Nanobody against a bacterial multi-ubiquitin domain-containing protein: what each mutation did

Target, the multi-ubiquitin domain-containing protein: MAGPNGRASPAGPNLEAEGGPKMTDTPTLTEERKRPPRTYTITVNEDTEVTLTEHKLTGAEIKAATIDAGAPIQPDFVLSKVLPNGKQRIVPDDKQIHVEDGDEFWAVPGDDNS
Binder at the start, a nanobody: QVQLQESGGGLVQAGGSLRLSCAASGTLDNIIATGWYRQAPGKERELVAGIRGNGGPIYADSVKGRFTISRDNAKNTVYLQMNSLKPEDTAVYYCAVAKRDPDDPDELTLYWGQGTQVTVSS

Predicted starting complex, target first:
């Protein structure tokens, strides 16, 4: 029995550039409307690259996608986003954030009673 | 404001044991995560073991059954007992803590020790 997918983000595709259409005897260039979905690549714990197809995800969804990508983390880990000032912002399980290519996260084992 | 000092690394033959220690000092309030990580040459740093408040300790699959993490709160020290060591365990081992900012509860800082080398010969 196969689960249908381990996707981190269901997609609404964003615009993604591809090579221009070729003008031949074809009057309609519908191939331009079949672009691949926009993806976002993030890094978790330095060792796991995660490809996401959504721009907005909750902390729980980011961790689930990271687990699907093979990282040895658990859903109860504390997720944080690395900020430009070297500090990190905690990403709660139930709060959506925007992700961008190159965003860096840490997921660390929680020491508190949750 | 947290200083972490690892110790206990060294050279050991495959099948041997080592016990790593991580002594913490400085301002130790608001620590919300503690774990051991390792980095082998040419590889990225990876989680080896972590302390959890619920569900017991967590271990990477590659070390389950061989490594044990523990804590002595009176000494502010975390240990990693490593048994049945393999050449693949050769790495620099780091302890790390996450400390929540006392003025901004949504912000944290990761603190890392300097690392202790573990070399397992075949």
């Amino acid at each position: 029995m196969a689960g249908p997918n381990g996707r981190a983000s269901p997609a609404g595709p964003n615009l993604e550039a591809e090579g221009g259409p070729k003008m031949t005897d074809t009057p309609t260039l519908t191939e331009e409307r079949k672009r691949p979905p926009r993806t976002y690549t993030i890094t978790v714990n330095e060792d796991t690259e995660v490809t996401l197809t959504e721009h907005k995800l909750t902390g729980a969804e980011i961790k689930a996608a990271t687990i699907d990508a093979g990282a040895p983390i658990q859903p109860d880990f504390v997720l944080s986003k690395v900020l430009p000032n070297g500090k990190q912002r905690i990403v709660p399980d139930d709060k959506q954030i925007h992700v961008e290519d190159g965003d860096e996260f840490w997921a660390v084992p929680g020491d508190d009673n949750s | 404001q947290v200083q972490l000092q690892e110790s206990g690394g060294g050279l050991v033959q495959a099948g041997g044991s080592l016990r790593l220690s991580c002594a913490a000092s400085g301002t130790l309030d608001n620590i919300i995560a503690t774990g051991w990580y390792r980095q082998a040459p040419g590889k990225e740093r990876e989680l080896v073991a972590g302390i959890r408040g619920n569900g017991g300790p967590i271990y990477a699959d590659s070390v389950k059954g061989r490594f044990t993490i523990s804590r002595d709160n009176a000494k502010n020290t975390v240990y990693l007992q490593m048994n049945s060591l393999k050449p693949e365990d050769t790495a620099v081992y780091y302890c790390a803590v996450a400390k929540r900012d006392p003025d901004d509860p949504d912000e944290l800082t990761l603190y890392w020790g300097q690392g202790t080398q573990v070399t397992v010969s075949s």
All structures and binding outcomes below were computed by a model, and none was measured at the bench. Residues are numbered straight along each chain.

1. Round 1 was I32L plus R52Y, in CDR1 and CDR2. Adding this pair to the binder was predicted to make binding far weaker, so the template stayed as it was. In the template, the binder's R52 formed a salt bridge with the target's D76, while I32 packed on D112 and shared a backbone-backbone H-bond with D111. With both mutations in, the model could not settle on a placement. Tyrosine has no positive charge to offer D76, which may be part of the problem, but the round can't separate the two changes.

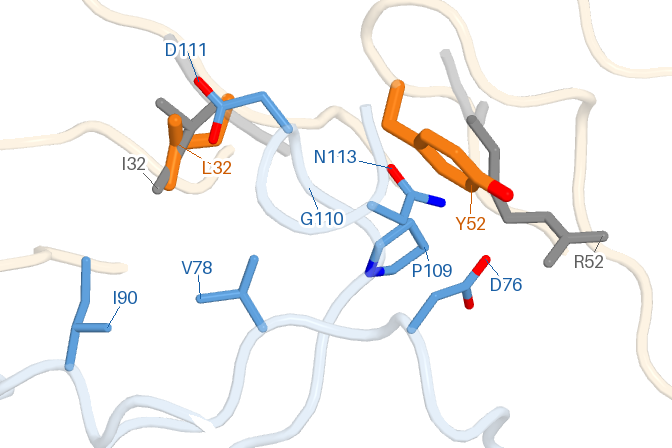
Close-up of I32L and R52Y, old side chains gray, new ones orange, and target residues D76, V78, I90, P109, G110, D111 and N113 in blue. The close-ups each come from a single predicted structure, whose polar contacts are dashed; a bond that most other predictions lack is treated as absent in the text.

2. Round 2 combined I51L (CDR2) with D106L and T109A (both CDR3). For this trio, the model expected binding to hold at about the same level, and the template was kept. D106 had packed on the target's R89 and made a backbone-backbone H-bond with I90. L106 kept both and also reached I90 and P92 with its side chain. Positions 51 and 109 had only marginal contacts to begin with. Leucine probably got by at 106 because its greasy side chain found greasy neighbors there, though L108 lost its packing on S80.

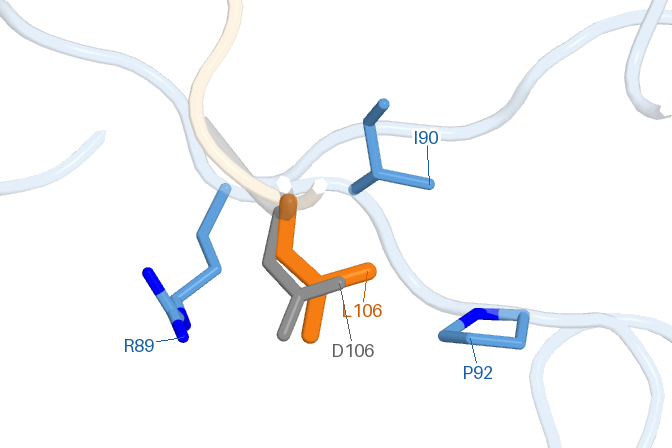
Close-up of D106L, with the old binder laid onto the new pose and target residues R89, I90 and P92 drawn.

3. Round 3 tried R52Y again, now with G53D (CDR2) and L110F (CDR3). For this set, predicted binding to the target was far lower, and the template didn't change. R52 had its salt bridge with D76, G53 a backbone-backbone H-bond with G110, and L110 packed on Q88 and W106. None of these could be placed reliably afterwards. G53D puts a negative charge close to the target's D111, so repulsion is a plausible contributor, but any of the three could be to blame.

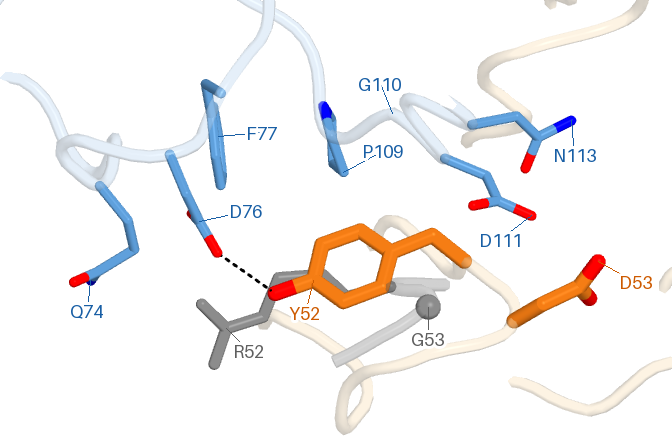
Close-up of R52Y and G53D, with target residues Q74, D76, F77, P109, G110, D111 and N113 drawn.

4. Round 4 was G50M (CDR2) with L108F (CDR3). If the binder underwent both, its complex with the target was expected to form far less readily, so the template stood. L108 had packed on the target's S80, Q88 and I90 and made a backbone-backbone H-bond with Q88; G50 just grazed P109. The model lost track of the binding arrangement. Both new side chains are bulkier than the old ones, and my inference is that there wasn't room for the extra size.

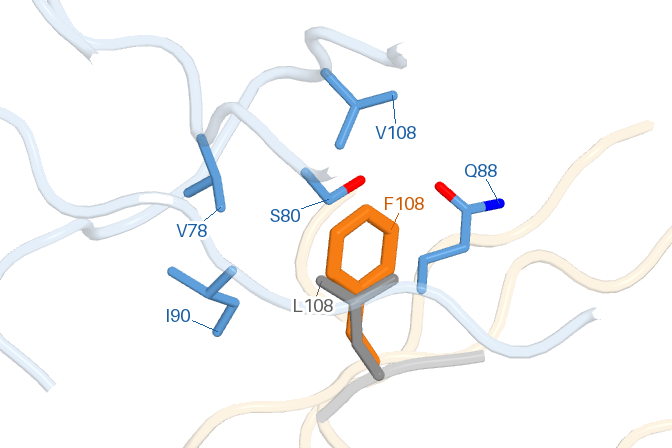
Close-up of L108F, with target residues V78, S80, Q88, I90 and V108 drawn.

5. Round 5 put R52Y together with I58M (CDR2) and R100Q (CDR3). Adding them was predicted to make binding far weaker, and the template was retained. The D76 salt bridge was at stake again, along with I58's packing on the target's Q74, F77 and P109; R100 had only a light touch on I90. No dependable interface came out. Two of the three mutations remove a positive charge, which probably doesn't help against a target patch containing D76 and D111.

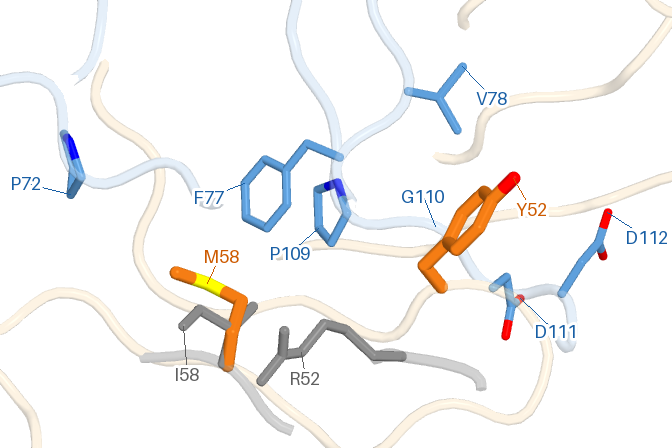
Close-up of R52Y and I58M, with the variant laid onto the earlier design's pose and target residues P72, F77, V78, P109, G110, D111 and D112 drawn.

6. Round 6 was A33F (CDR1) with D106T (CDR3). For this pair, the model expected binding to rise, and the double mutant became the new template. A33 had packed on the target's V108; F33 packed on P109 instead, and neighboring I32 picked up V78, G110 and D111. T106 swapped packing on R89 for an H-bond to it and kept the backbone-backbone H-bond with I90. The larger aromatic at 33 likely covers more of the target, but the two mutations weren't tested apart.

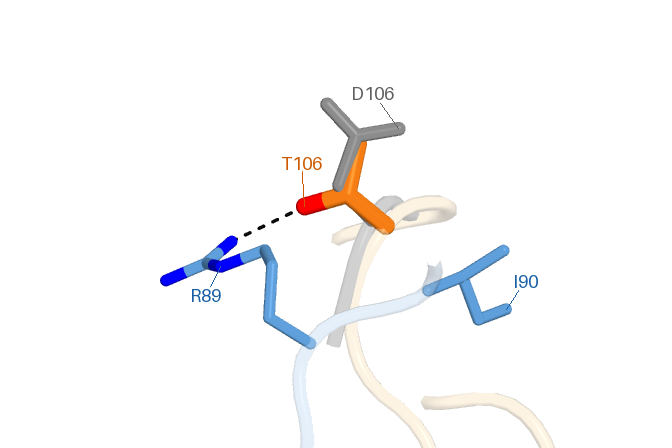
Close-up of D106T, with target residues R89 and I90 drawn.

7. Round 7 stacked R52K (CDR2) with P105F, T106I and L108P (all CDR3). For this set, predicted binding was far lower, so the round 6 template carried on. It had R52 bridging D76, T106 bonded to R89 and I90, and L108 packed on I90 with a backbone-backbone H-bond to Q88. The model gave no trustworthy placement for the variant. Proline's backbone has less capacity for H-bonds than leucine's, so L108P is a reasonable suspect, though not a proven one.

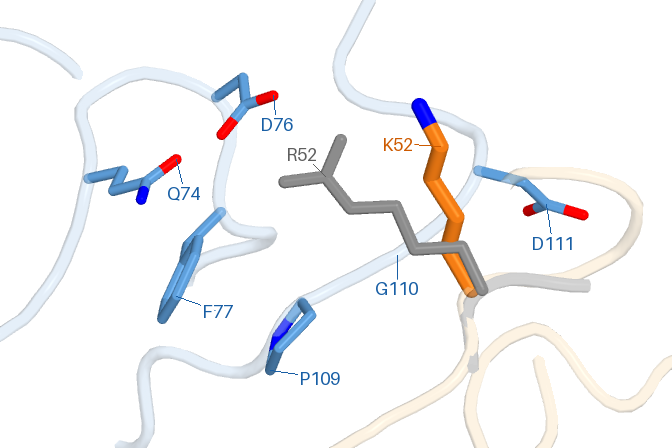
Close-up of R52K, with the variant laid onto the earlier design's pose and target residues Q74, D76, F77, P109, G110 and D111 drawn.

8. Round 8 was I32L and F33I (CDR1) with R100N (CDR3). If the binder underwent these, the complex was predicted to form far less readily, and the template was unchanged. I32 had packed on the target's V78, G110 and D111; L32 only brushed D111. I33 still packed on P109, and N100 touched I90 as lightly as R100 had. Losing the aromatic ring at 33 may have cost surface, but the drop looks bigger than these contacts explain.

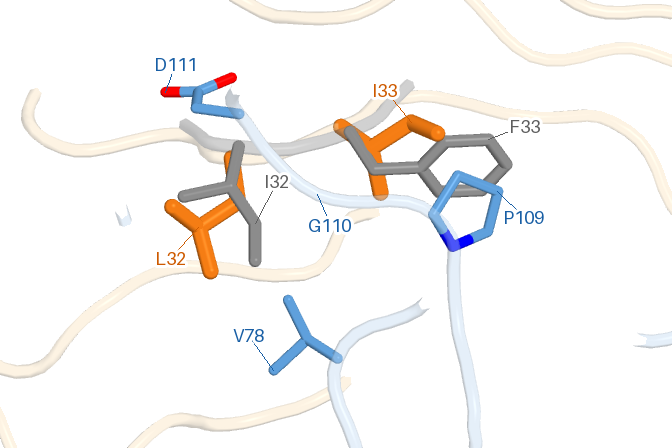
Close-up of I32L and F33I, with target residues V78, P109, G110 and D111 drawn.

9. Round 9 combined G53S, N54S and I58V (CDR2) with E107L (CDR3). Adding all four was predicted to make binding tighter, and they went into the template. S53 gained an H-bond to the target's D111, while S54 lost N54's packing on that residue. V58 kept I58's contacts with F77 and P109. L107 gave up a salt bridge with K87 and packed on R89. A small polar serine suits an acidic neighbor like D111, which may explain some of the gain; the share due to each mutation is unknown.

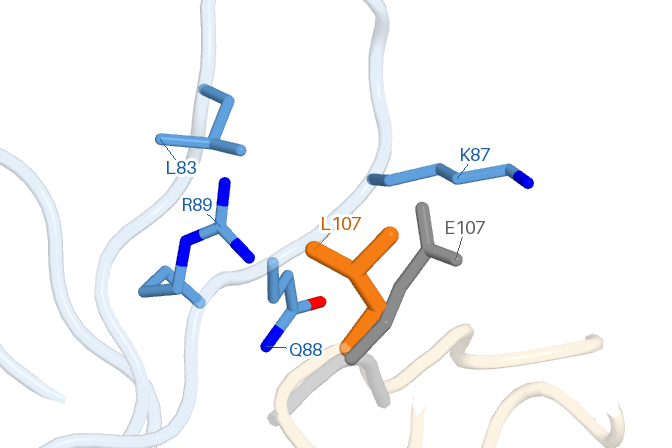
Close-up of E107L, with target residues L83, K87, Q88 and R89 drawn.

10. Round 10 was F33L, V58I, T106D and L107E. For this set, the model expected binding to fall a long way, so the round 9 template held. L33 kept P109 but lost V108. I58 matched V58's contacts, and D106 kept its backbone-backbone H-bond with I90 while packing on R89. E107 even recovered the salt bridge with K87. That bridge evidently wasn't enough to compensate, and the smaller, non-aromatic side chain at 33 may be part of the loss.

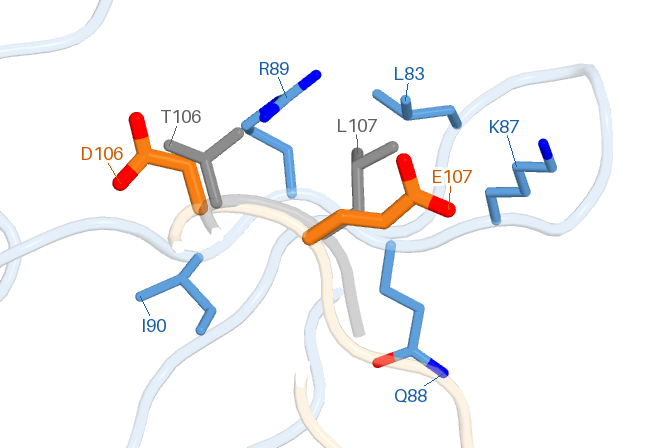
Close-up of T106D and L107E, with target residues L83, K87, Q88, R89 and I90 drawn.

11. Round 11 was R52K with T106I. For this pair, predicted binding to the target was steady, and the template was not replaced. K52 still packed on P109 and G110 but lost both the salt bridge with D76 and the H-bond to G110's backbone. I106 kept the backbone-backbone H-bond with I90 and packed on R89 and I90. D104's salt bridge with R89 also disappeared. Greasy packing by I106 might have offset the losses, but the contacts alone don't settle it.

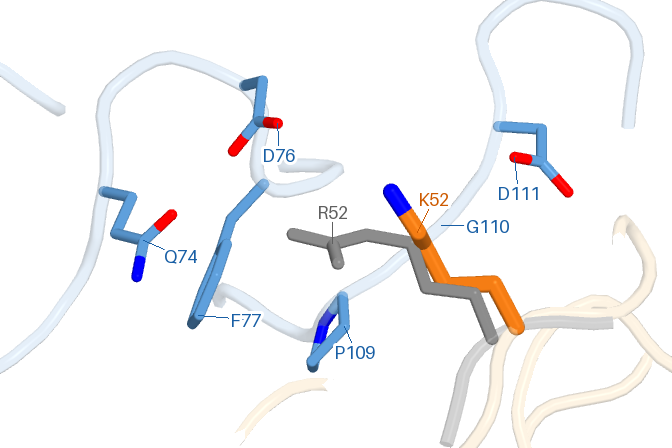
Close-up of R52K, with target residues Q74, D76, F77, P109, G110 and D111 drawn.

12. Round 12 was G56S (CDR2), T106D and L110I (both CDR3). If the binder underwent these, the complex was expected to form about as readily, and the template stayed put. I110 packed on the target's Q88 and W106 just as L110 had, a sensible result for two greasy side chains of equal size. D106 kept only the backbone-backbone H-bond with I90, and position 56 touched nothing steadily before or after.

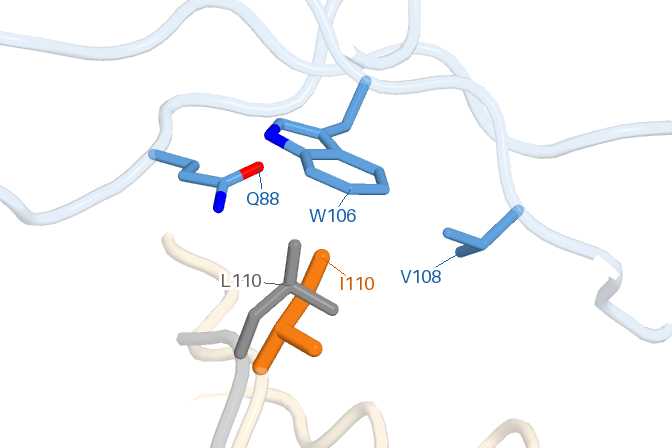
Close-up of L110I, with target residues Q88, W106 and V108 drawn.

13. Round 13 was P57L (CDR2), R100L and T106M (both CDR3). Adding them was predicted to make binding no different, so the template was kept. M106 dropped the H-bond to R89, held the backbone-backbone one with I90, and packed on I90 and P92. L100 had a weaker hold on I90 than R100, and position 57 was away from the target throughout. Methionine's greasy reach probably made up for the lost polar contact.

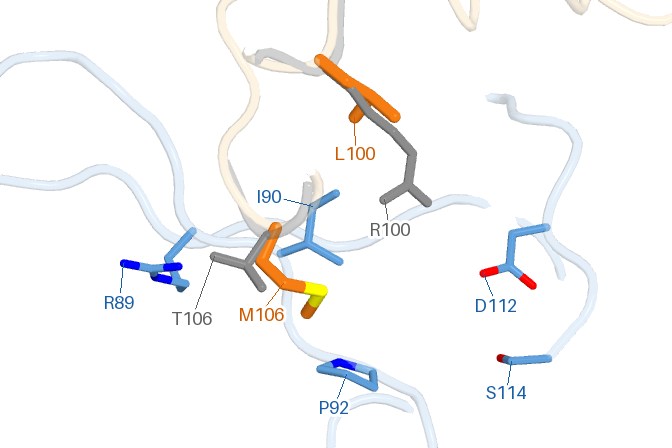
Close-up of R100L and T106M, with target residues R89, I90, P92, D112 and S114 drawn.

14. Round 14 was V58Y (CDR2), R100K and D103G (both CDR3). For this trio, the model expected binding to rise, and it became the new template. Y58 kept V58's packing on F77 and P109 and added Q74. K100 packed on I90 as R100 had, and position 103 had no steady contact either way. The larger aromatic at 58 is the most visible change at the interface, so it's a likely contributor, not an isolated cause.

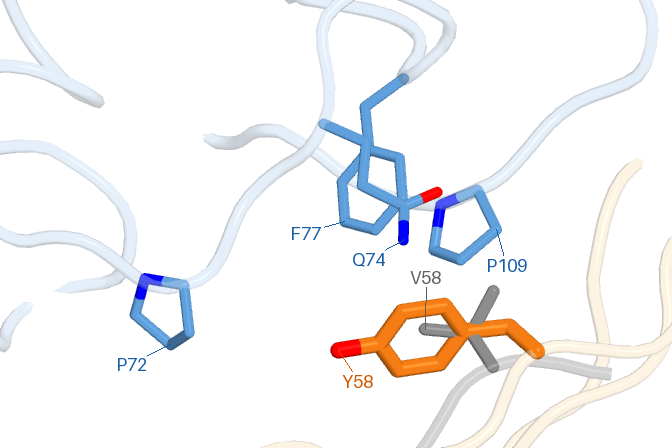
Close-up of V58Y, with target residues P72, Q74, F77 and P109 drawn.

15. Round 15 was I32P (CDR1), S53T and S54R (CDR2), and K100R (CDR3). For this set, predicted binding was plainly lower, and the round 14 template remained. P32 lost I32's packing on V78, and T53 lost S53's H-bond to D111. R54 replaced S54's H-bonds to D111 with a salt bridge, yet R52 let go of G110's backbone. The added charge pairing apparently didn't repay what was lost around it.

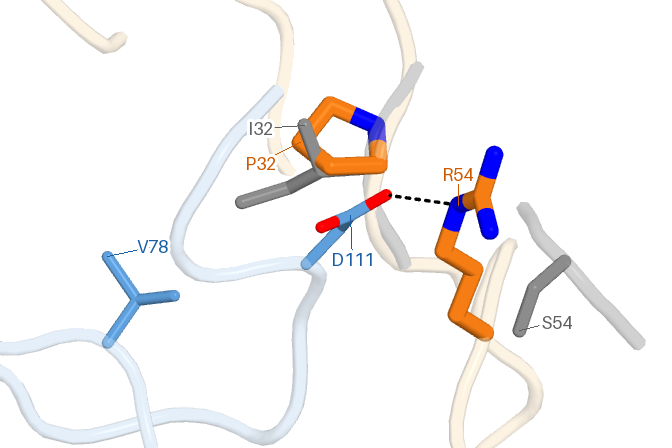
Close-up of I32P and S54R, with target residues V78 and D111 drawn.

16. Round 16 was F33L, Y58E and L110E. If the binder underwent these, the complex was predicted to form far less readily, so the template was not updated. The binder moved to a different pose, in which none of the three positions held a steady contact. F33 had packed on V108 and P109, Y58 on Q74, F77 and P109, and L110 on Q88 and W106. Placing acids where greasy side chains had packed is a likely reason for the shift.

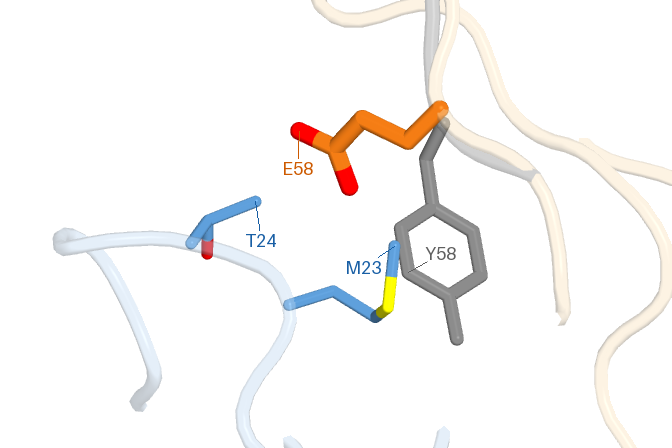
Close-up of Y58E, with the old binder laid onto the new pose and target residues M23 and T24 drawn.

The best design overall was the round 14 one, predicted to bind far better than the starting nanobody: QVQLQESGGGLVQAGGSLRLSCAASGTLDNIIFTGWYRQAPGKERELVAGIRSSGGPYYADSVKGRFTISRDNAKNTVYLQMNSLKPEDTAVYYCAVAKKDPGDPTLLTLYWGQGTQVTVSS

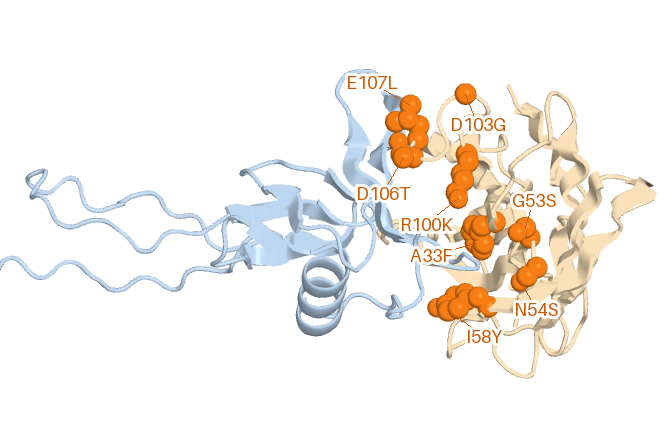
The whole final complex, target pale blue and binder pale orange, with side chains that differ from the start shown as orange spheres.

So what does this target want from a binder, going by the predictions? Over the patch formed by F77, V108 and P109, they favor aromatics at 33 and 58. Leucine or isoleucine at 33 only appeared in rounds that fell far, always with other mutations. Valine and isoleucine at 58 could make much the same contacts, but glutamate came with a lost pose.

Near D76 and D111, keep arginine at 52 and small serines at 53 and 54. Lysine at 52 was tolerated once; tyrosine there was in three large failures, never alone. Keep isoleucine at 32 as well, since both leucine and proline came with losses.

Along the strand with Q88 and I90, keep leucine at 108, as phenylalanine and proline both came with collapses. Position 110 wants a greasy side chain such as leucine or isoleucine, not an acid. Position 106 is forgiving: threonine, aspartate, leucine, isoleucine and methionine each had at least one round that held or improved, perhaps because the backbone-backbone H-bond with I90 survived in them. Leucine at 107 looks better than glutamate despite the lost salt bridge, but that was never isolated.